# Designing a Minibinder for Ribosome-Binding Factor A

The target is ribosome-binding factor A from the Bacteroidota/Chlorobiota group. Structures and outcomes alike are computed, not measured: each effect comes from comparing the interface scores a structure prediction model gives to two designs.

Target sequence: MSIRTERVAALLKSDIGGILQMEYQHDAMLTVTTVRVSPDLMQAHVYLSIFSNQDNNTEIFEFIREKTPEIRKKLASRIRHQVRRIPEIHFHLDDTAEYVEKIDALFRKIHDENKDAGDRDQGSEDSGSEDKGSS

Starting binder, the first current lead: SDEFLEELKNMIAEKAKQLKKILKELEKNPKERRKNPKKYKKLKKQAKKLEKHLKELEEILRRRRRQ

Co-folded model of the target and the binder:
Amino acid sequence: MSIRTERVAALLKSDIGGILQMEYQHDAMLTVTTVRVSPDLMQAHVYLSIFSNQDNNTEIFEFIREKTPEIRKKLASRIRHQVRRIPEIHFHLDDTAEYVEKIDALFRKIHDENKDAGDRDQGSEDSGSEDKGSS
Amino acid sequence: SDEFLEELKNMIAEKAKQLKKILKELEKNPKERRKNPKKYKKLKKQAKKLEKHLKELEEILRRRRRQ
Repeated sequence: MSIRTERVAALLKSDIGGILQMEYQHDAMLTVTTVRVSPDLMQAHVYLSIFSNQDNNTEIFEFIREKTPEIRKKLASRIRHQVRRIPEIHFHLDDTAEYVEKIDALFRKIHDENKDAGDRDQGSEDSGSEDKGSS
Repeated sequence: SDEFLEELKNMIAEKAKQLKKILKELEKNPKERRKNPKKYKKLKKQAKKLEKHLKELEEILRRRRRQ
């Protein structure tokens, strides 16, 4: 059961990745990082990482999302003999930077709770916002 | 609390894997990587931070299992 969803997810990751690389990587590198397929194989959640030379990931993501029907049509012509039904495609922007910040905050809480017996080290260098002030 | 820490460990490991994949793709594509070197450095720093957090969490869990 989960093996079937994993096989479909791997297929979609490969084929959607190829479509994006060949037809949509204009001014940014698009990477499919994760595909999650619903147990009924009718929905697929595709997570995209965008590497651009500008601060425009949201605009690039919205462009890709608007092209979802076109991308799904191309996907269908590539895999229609390999699956009974082409799932609905839902693109999501990979939020890795936001996740790292959340994880960092959780670790500060954990360290504060575990440090109550010993001294807290803040020693070397931890201020992540120092050098970048103005440029 | 131990269940929360295990879940956090799994989440960090998954995100570290995703960052490593992105970095590997950028290393395969030097022209794309060089288009935004500041962003590339930020991604590397984030990956190192996640690895550090993962090691710290594993140490915390190891100590709690012994006590």

## Trial 1: Lys15 to Tyr

Problem: Binder residue 15 sits in helix 1. What happens when its long, positively charged side chain becomes an aromatic one?

Solution: The substitution is predicted to impair binding, so the starting design stays the current lead. Lys15 forms a salt bridge with the target's Asp95 and lies against its Tyr99. The model places Tyr15 without confidence, so its contacts can't be read. Losing the charge pairing may contribute.

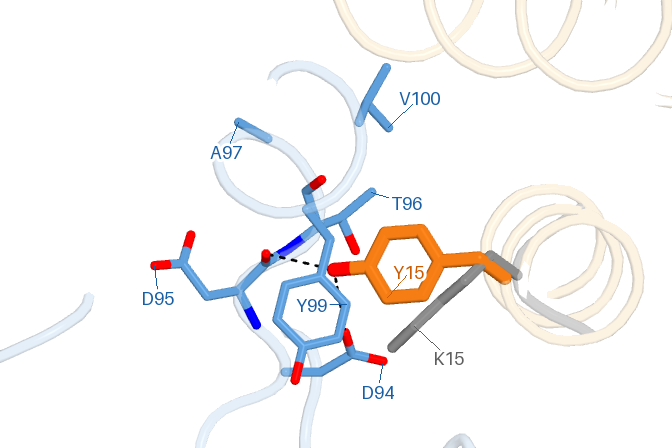
Close-up of Lys15 to Tyr, with the old side chain gray, the new one orange and target residues, including Asp95 and Tyr99, blue. Throughout, dashed lines are the polar contacts of just the one model drawn; the text goes by what most predictions agree on, which may be fewer bonds.

## Trial 2: Lys38 to Leu and Leu43 to Gly

Problem: Both residues are in helix 3 of the binder. One substitution adds a greasy side chain and the other removes one. How does the pair fare?

Solution: The pair ranks worse and is dropped. Lys38 has no steady contact with the target, while Leu43 covers the target's Phe51. Glycine has no side chain to do that, a plausible part of the loss, but the new pose is uncertain and the two effects can't be separated.

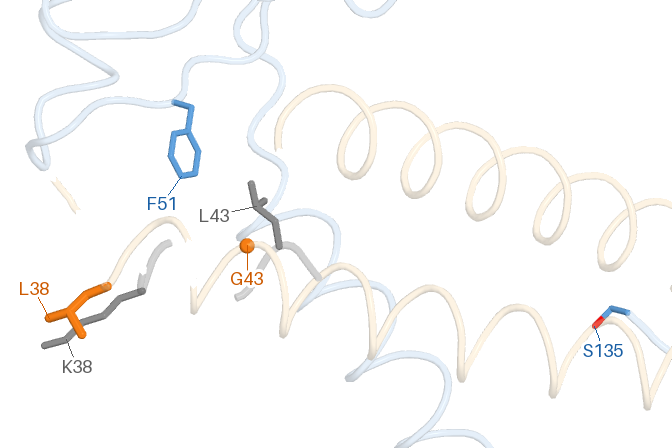
Close-up of Lys38 to Leu and Leu43 to Gly, with target residues Phe51 and Ser135.

## Trial 3: Ile22 to Val and His53 to Tyr

Problem: Position 22 is in helix 1 and position 53 in helix 3. Does a slightly smaller side chain at one, with a larger aromatic at the other, help?

Solution: The pair is predicted to be advantageous and becomes the current lead. His53 already touches the target's Ile103 and Phe107 and hydrogen-bonds to Asp104. Tyr53 keeps all of this and also packs against Asp104. Val22 moves from Thr33 and Ser49 to Thr31. Tyrosine's mix of aromatic ring and hydroxyl plausibly suits this patch, though the pair shares the credit.

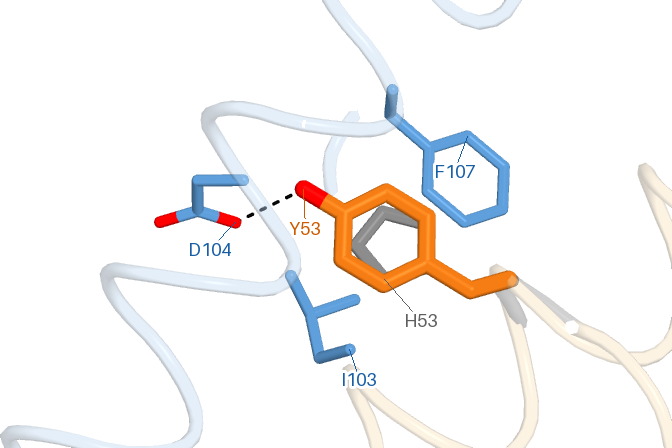
Close-up of His53 to Tyr, the old binder laid onto the new pose, with target residues Ile103, Asp104 and Phe107.

## Trial 4: Met11 to Glu

Problem: Residue 11, in helix 1, is greasy. Can a negatively charged side chain take its place?

Solution: It scores above the current lead and replaces it. In the previous lead, Met11 reaches the target's Tyr99 through a hydrogen bond from its own backbone; Glu11 instead rests its side chain on that tyrosine. Such a modest exchange doesn't fully explain the gain, but it suggests that this spot doesn't need a greasy residue.

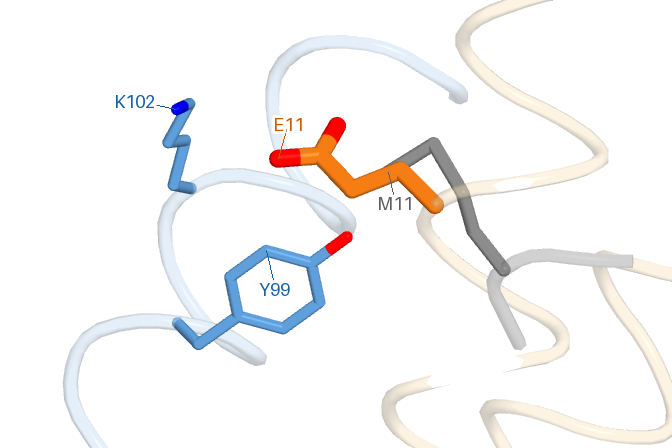
Close-up of Met11 to Glu, with target residues Tyr99 and Lys102.

## Trial 5: Gln18 to Asn, Glu25 to Gly and Lys35 to Ser

Problem: Three side chains shrink at once, two in helix 1 and one in helix 2. Is less more here?

Solution: The trio is predicted to boost binding and is carried forward. Asn18 keeps the hydrogen bond to the target's Thr34 and adds one to the backbone of Thr33. Gly25 gives up most of the contact with Met29, and Ser35 still touches Asn53. Asparagine's polar group plausibly suits the threonines, but nothing here isolates any one of the three.

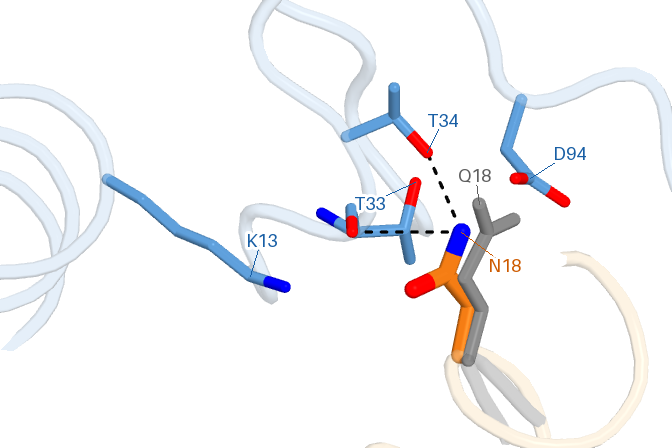
Close-up of Gln18 to Asn, with target residues Lys13, Thr33, Thr34 and Asp94.

## Trial 6: Lys21 to Glu, Glu32 to Ile and Ser35 to Lys

Problem: Lys21, in helix 1, lies near a target lysine. What if its charge is reversed, while helix 2 gains an isoleucine and regains Lys35?

Solution: The result is roughly neutral, and the current lead stays. Glu21 trades an unfavorable like-charge neighbor for a salt bridge with the target's Lys13, but loses contact with Thr31 and a hydrogen bond to the backbone of Val32. Ile32 covers Met29 and Phe51, and Lys35 still touches Asn53. Gains and losses may cancel.

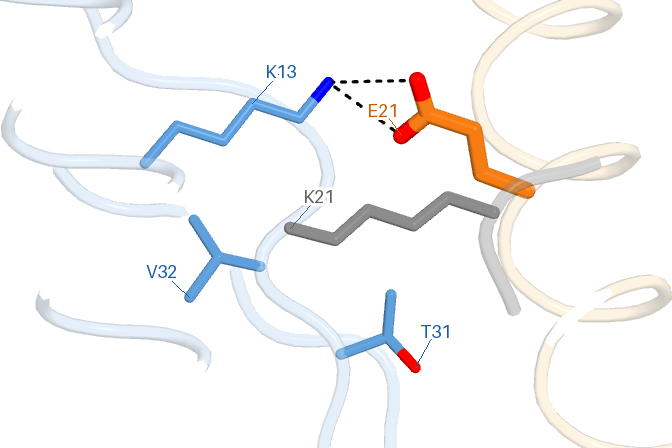
Close-up of Lys21 to Glu, with target residues Lys13, Thr31 and Val32.

## Trial 7: Leu23 to Val, Lys39 to Arg and Leu43 to Tyr

Problem: Residue 23 is in helix 1; 39 and 43 are in helix 3. Do bulkier side chains on helix 3 pay off?

Solution: Together they are predicted to diminish binding, and none is kept. Arg39 gains a salt bridge with the target's Asp55, and Tyr43 takes over the hydrogen bond to the backbone of Ile50 that Lys39 had made. Both still lie on Phe51, and residue 23 touches nothing steadily before or after. The contacts don't account for the drop.

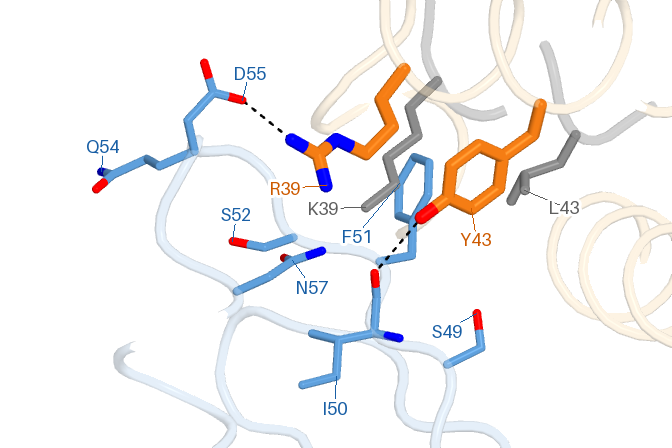
Close-up of Lys39 to Arg and Leu43 to Tyr, with target residues including Ile50, Phe51 and Asp55.

## Trial 8: Ile12 to Leu and Lys15 to Tyr

Problem: Tyr15 returns, now on a different lead and beside a reshaped greasy neighbor in helix 1. Does the company change the result?

Solution: The pair ranks far worse and is rejected. The binder shifts on the target. Tyr15 gains many neighbors, including Phe51, Thr96 and Tyr99, yet Leu12 has only weak contact where Ile12 packed firmly on Tyr99 and Phe107. Glu11 also loses Tyr99. The disturbed fit is a likely cause, and more contacts around one residue don't make up for it.

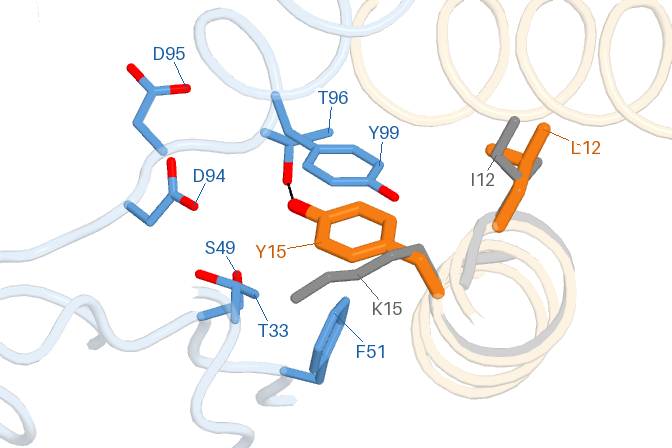
Close-up of Ile12 to Leu and Lys15 to Tyr, the old binder laid onto the new pose, with target residues including Phe51, Asp95, Thr96 and Tyr99.

## Trial 9: Lys31 to Gly

Problem: Residue 31 belongs to the short helix 2. Does losing its side chain matter?

Solution: It is predicted to be damaging, so Lys31 stays. Neither residue has a steady contact with the target, so the interface offers no explanation. Glycine generally makes helices more flexible, and that may be the cost here.

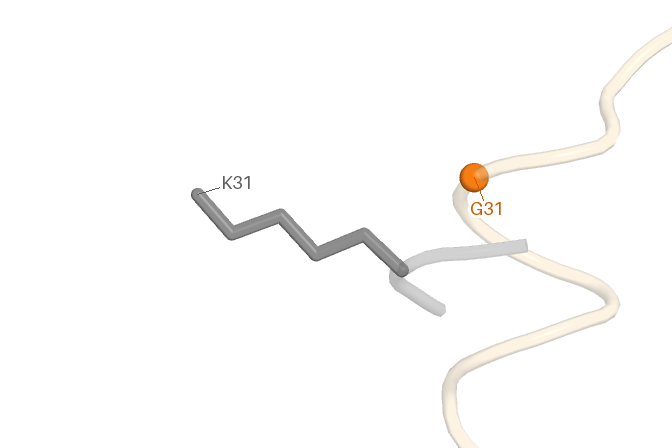
Close-up of Lys31 to Gly, with no target residue near enough to be drawn.

## Trial 10: Lys15 to Tyr and Leu19 to Thr

Problem: Tyr15 appears again, this time with a polar replacement at position 19, also in helix 1. Is this a better partner?

Solution: The pair scores below the current lead and is set aside. Tyr15 hydrogen-bonds to the target's Asp94 and still packs on Tyr99, while Thr19 gains a hydrogen bond to Thr96. Elsewhere, Asn18 and Lys39 each lose a hydrogen bond to the target's backbone, and Leu43 leaves Phe51. Those losses may outweigh the local gains.

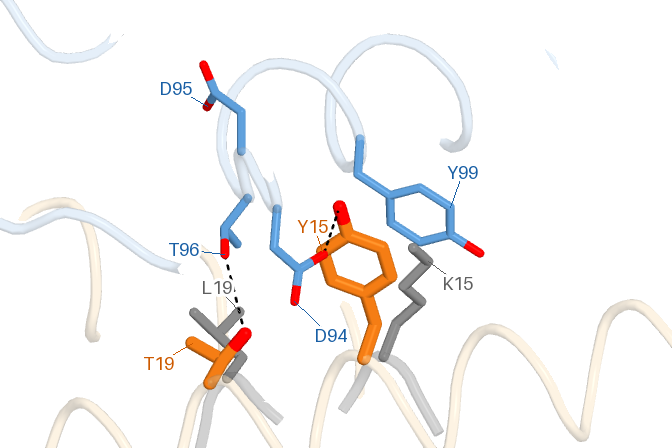
Close-up of Lys15 to Tyr and Leu19 to Thr, with target residues Asp94, Asp95, Thr96 and Tyr99.

## Trial 11: Glu32 to Ile and Ile60 to Met

Problem: Ile32 returns in helix 2, now with a methionine near the end of helix 3. How does this pair rank?

Solution: It ranks better and becomes the current lead. Glu32 has little contact with the target, whereas Ile32 packs on Met29 and Phe51. Met60 reaches Ile110, which Ile60 did not. Both changes add greasy contact, a reasonable explanation, though the credit is shared.

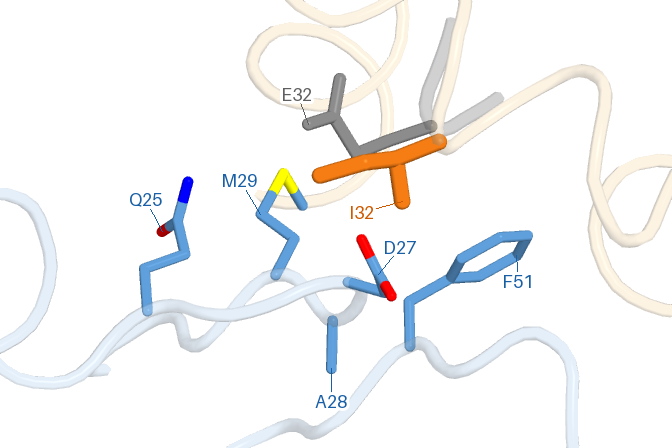
Close-up of Glu32 to Ile, with target residues including Met29 and Phe51.

## Trial 12: Lys39 to Arg

Problem: Arg39 is now tried alone in helix 3. Does one positive side chain serve as well as the other?

Solution: The substitution is predicted to be tolerated, with essentially no change, and Lys39 is kept. Both side chains lie across the target's Phe51, and both carry a positive charge, which fits the even result.

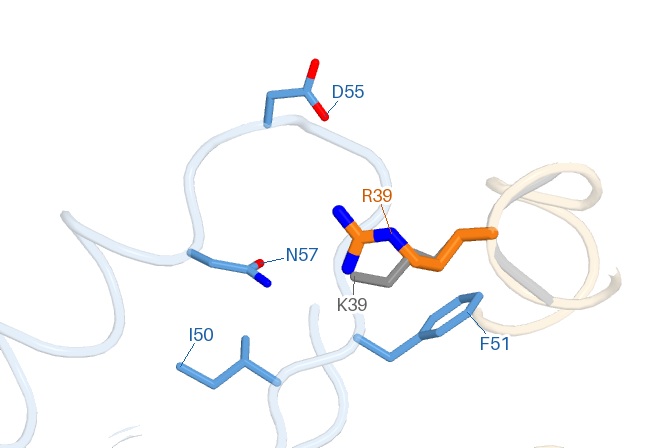
Close-up of Lys39 to Arg, with target residues Ile50, Phe51, Asp55 and Asn57.

## Trial 13: Lys15 to Tyr

Problem: Tyr15 is tested alone once more, on the updated lead. Will it repeat its earlier results?

Solution: This time it is predicted to improve binding, and it is carried forward. The salt bridge with the target's Asp95 gives way to a hydrogen bond to the same residue, and the ring packs on Asp95, Thr96 and Tyr99. An aromatic side chain with a hydroxyl can plausibly serve both needs. Its value evidently depends on the rest of the design, though the contacts don't show why.

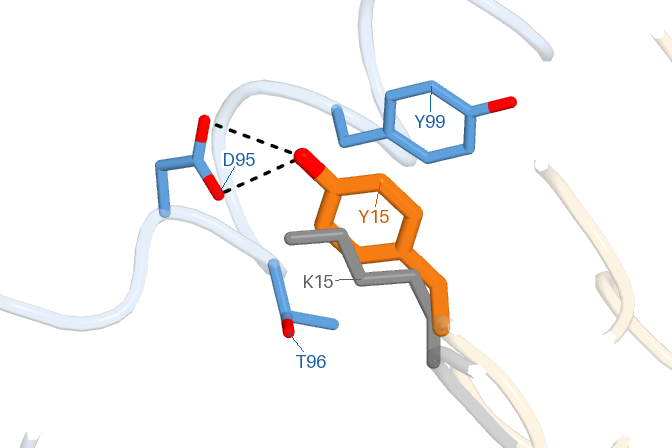
Close-up of Lys15 to Tyr, with target residues Asp95, Thr96 and Tyr99.

## Trial 14: Val22 to Gln and Ile32 to Ser

Problem: Two greasy residues, in helices 1 and 2, become polar. Can hydrogen bonding compensate?

Solution: The pair is predicted to be severely damaging and is rejected. Gln22 does gain a hydrogen bond to the target's Ser49 and touches Met29 and Phe51, but Ser32 loses those two residues. The binder also shifts, and Ile12 leaves Tyr99 and Phe107. Lost greasy contact is a likely factor, though the two substitutions can't be judged separately.

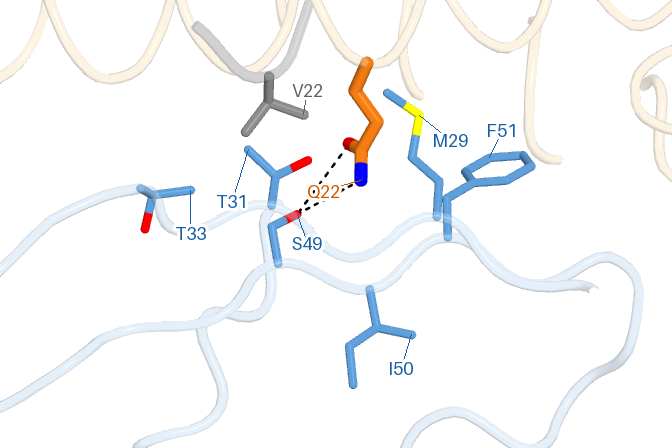
Close-up of Val22 to Gln, with target residues including Met29, Thr31, Ser49 and Phe51.

## Trial 15: Lys21 to Ser

Problem: Lys21, in helix 1, is cut down to a small polar residue. Is its long side chain needed?

Solution: The score hardly moves, and the lead is unchanged. Ser21 has no steady contact, so it loses the hydrogen bond to the backbone of the target's Val32 and the packing on Thr31. It also escapes the like charge of Lys13, which may balance the loss.

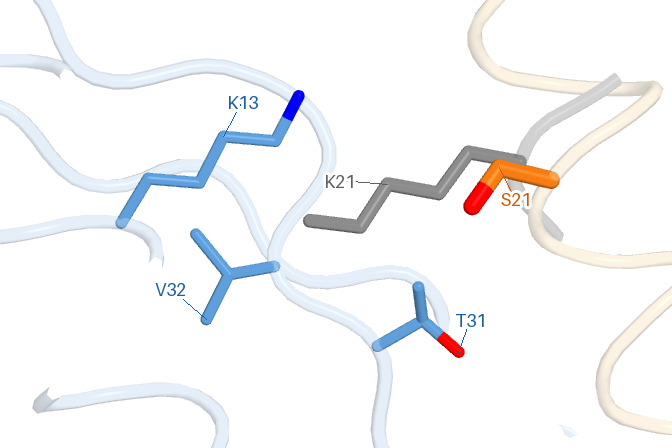
Close-up of Lys21 to Ser, with target residues Lys13, Thr31 and Val32.

## Trial 16: Gln46 to Tyr and Lys55 to Ala

Problem: Helix 3 gains an aromatic at 46 and loses a charge at 55. Does the extra surface help?

Solution: The pair makes no real difference and is not adopted. Tyr46 adds the target's Thr96 and Ala97 to the existing contact with Val100, while residue 55 touches nothing steadily either way. Meanwhile, Ile12 leaves Tyr99 and Tyr15 swaps Asp95 for Asp94, so the new contact may be offset.

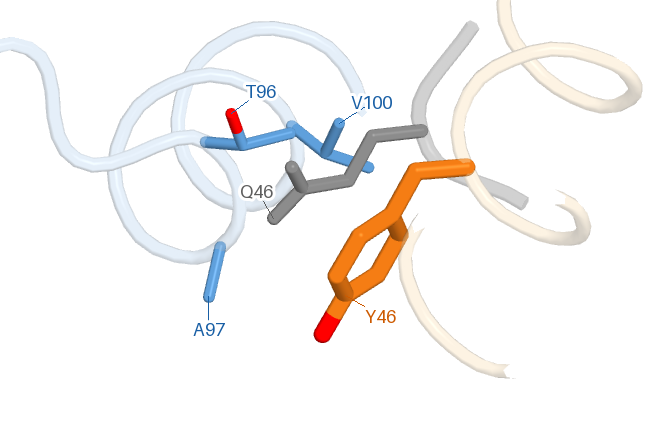
Close-up of Gln46 to Tyr, with target residues Thr96, Ala97 and Val100.

## Trial 17: Arg33 to Gln

Problem: Arg33, in helix 2, loses its charge but stays polar. Does the interface notice?

Solution: It is predicted to be neutral, and Arg33 remains. Either side chain has only slight contact with the target's Phe51, so a small effect is unsurprising.

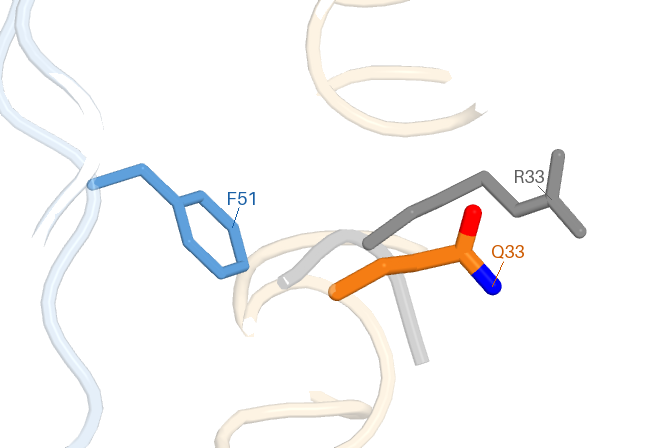
Close-up of Arg33 to Gln, with target residue Phe51.

## The Overall Best

The lead set by Lys15 to Tyr in trial 13 is the overall best, and it is predicted to rank far better than the starting design.

Final binder sequence: SDEFLEELKNEIAEYAKNLKKVLKGLEKNPKIRRSNPKKYKKLKKQAKKLEKYLKELEEMLRRRRRQ

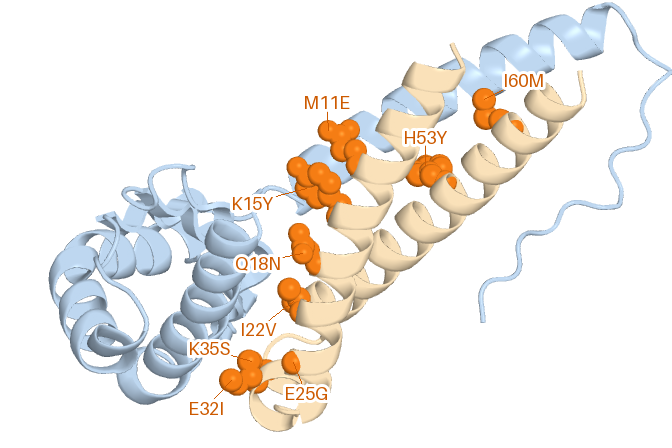
The whole final complex, with the target pale blue, the binder pale orange and the side chains that differ from the start shown as orange spheres.

## What This Target Wants from a Binder

The predictions favor greasy side chains facing the target's Met29 and Phe51. Leu26, Ile32, Tyr40 and Leu43 fill that role, although 26 and 40 are never varied. Changes at 43 fare poorly, but always in company. At 12, isoleucine bridges Tyr99, Ile103 and Phe107; it is best left alone, since its one replacement comes in a pair that ranks far worse.

Near Asp95 and Tyr99, tyrosine at 15 is favored only in the later lead, so it should be retested as the design changes. Tyrosine at 53 suits the mixed patch of Ile103, Asp104 and Phe107, and Lys49 offers Asp104 an opposite charge, though it is untested. Asn18 offers polar contact to Thr33 and Thr34, with its credit shared.

Positions 21 and 33 look forgiving, and 39 accepts either lysine or arginine when changed alone. What to avoid is glycine at 31, polar replacements at 22 and 32 together, and any exchange that gains local contacts while shifting the binder out of place.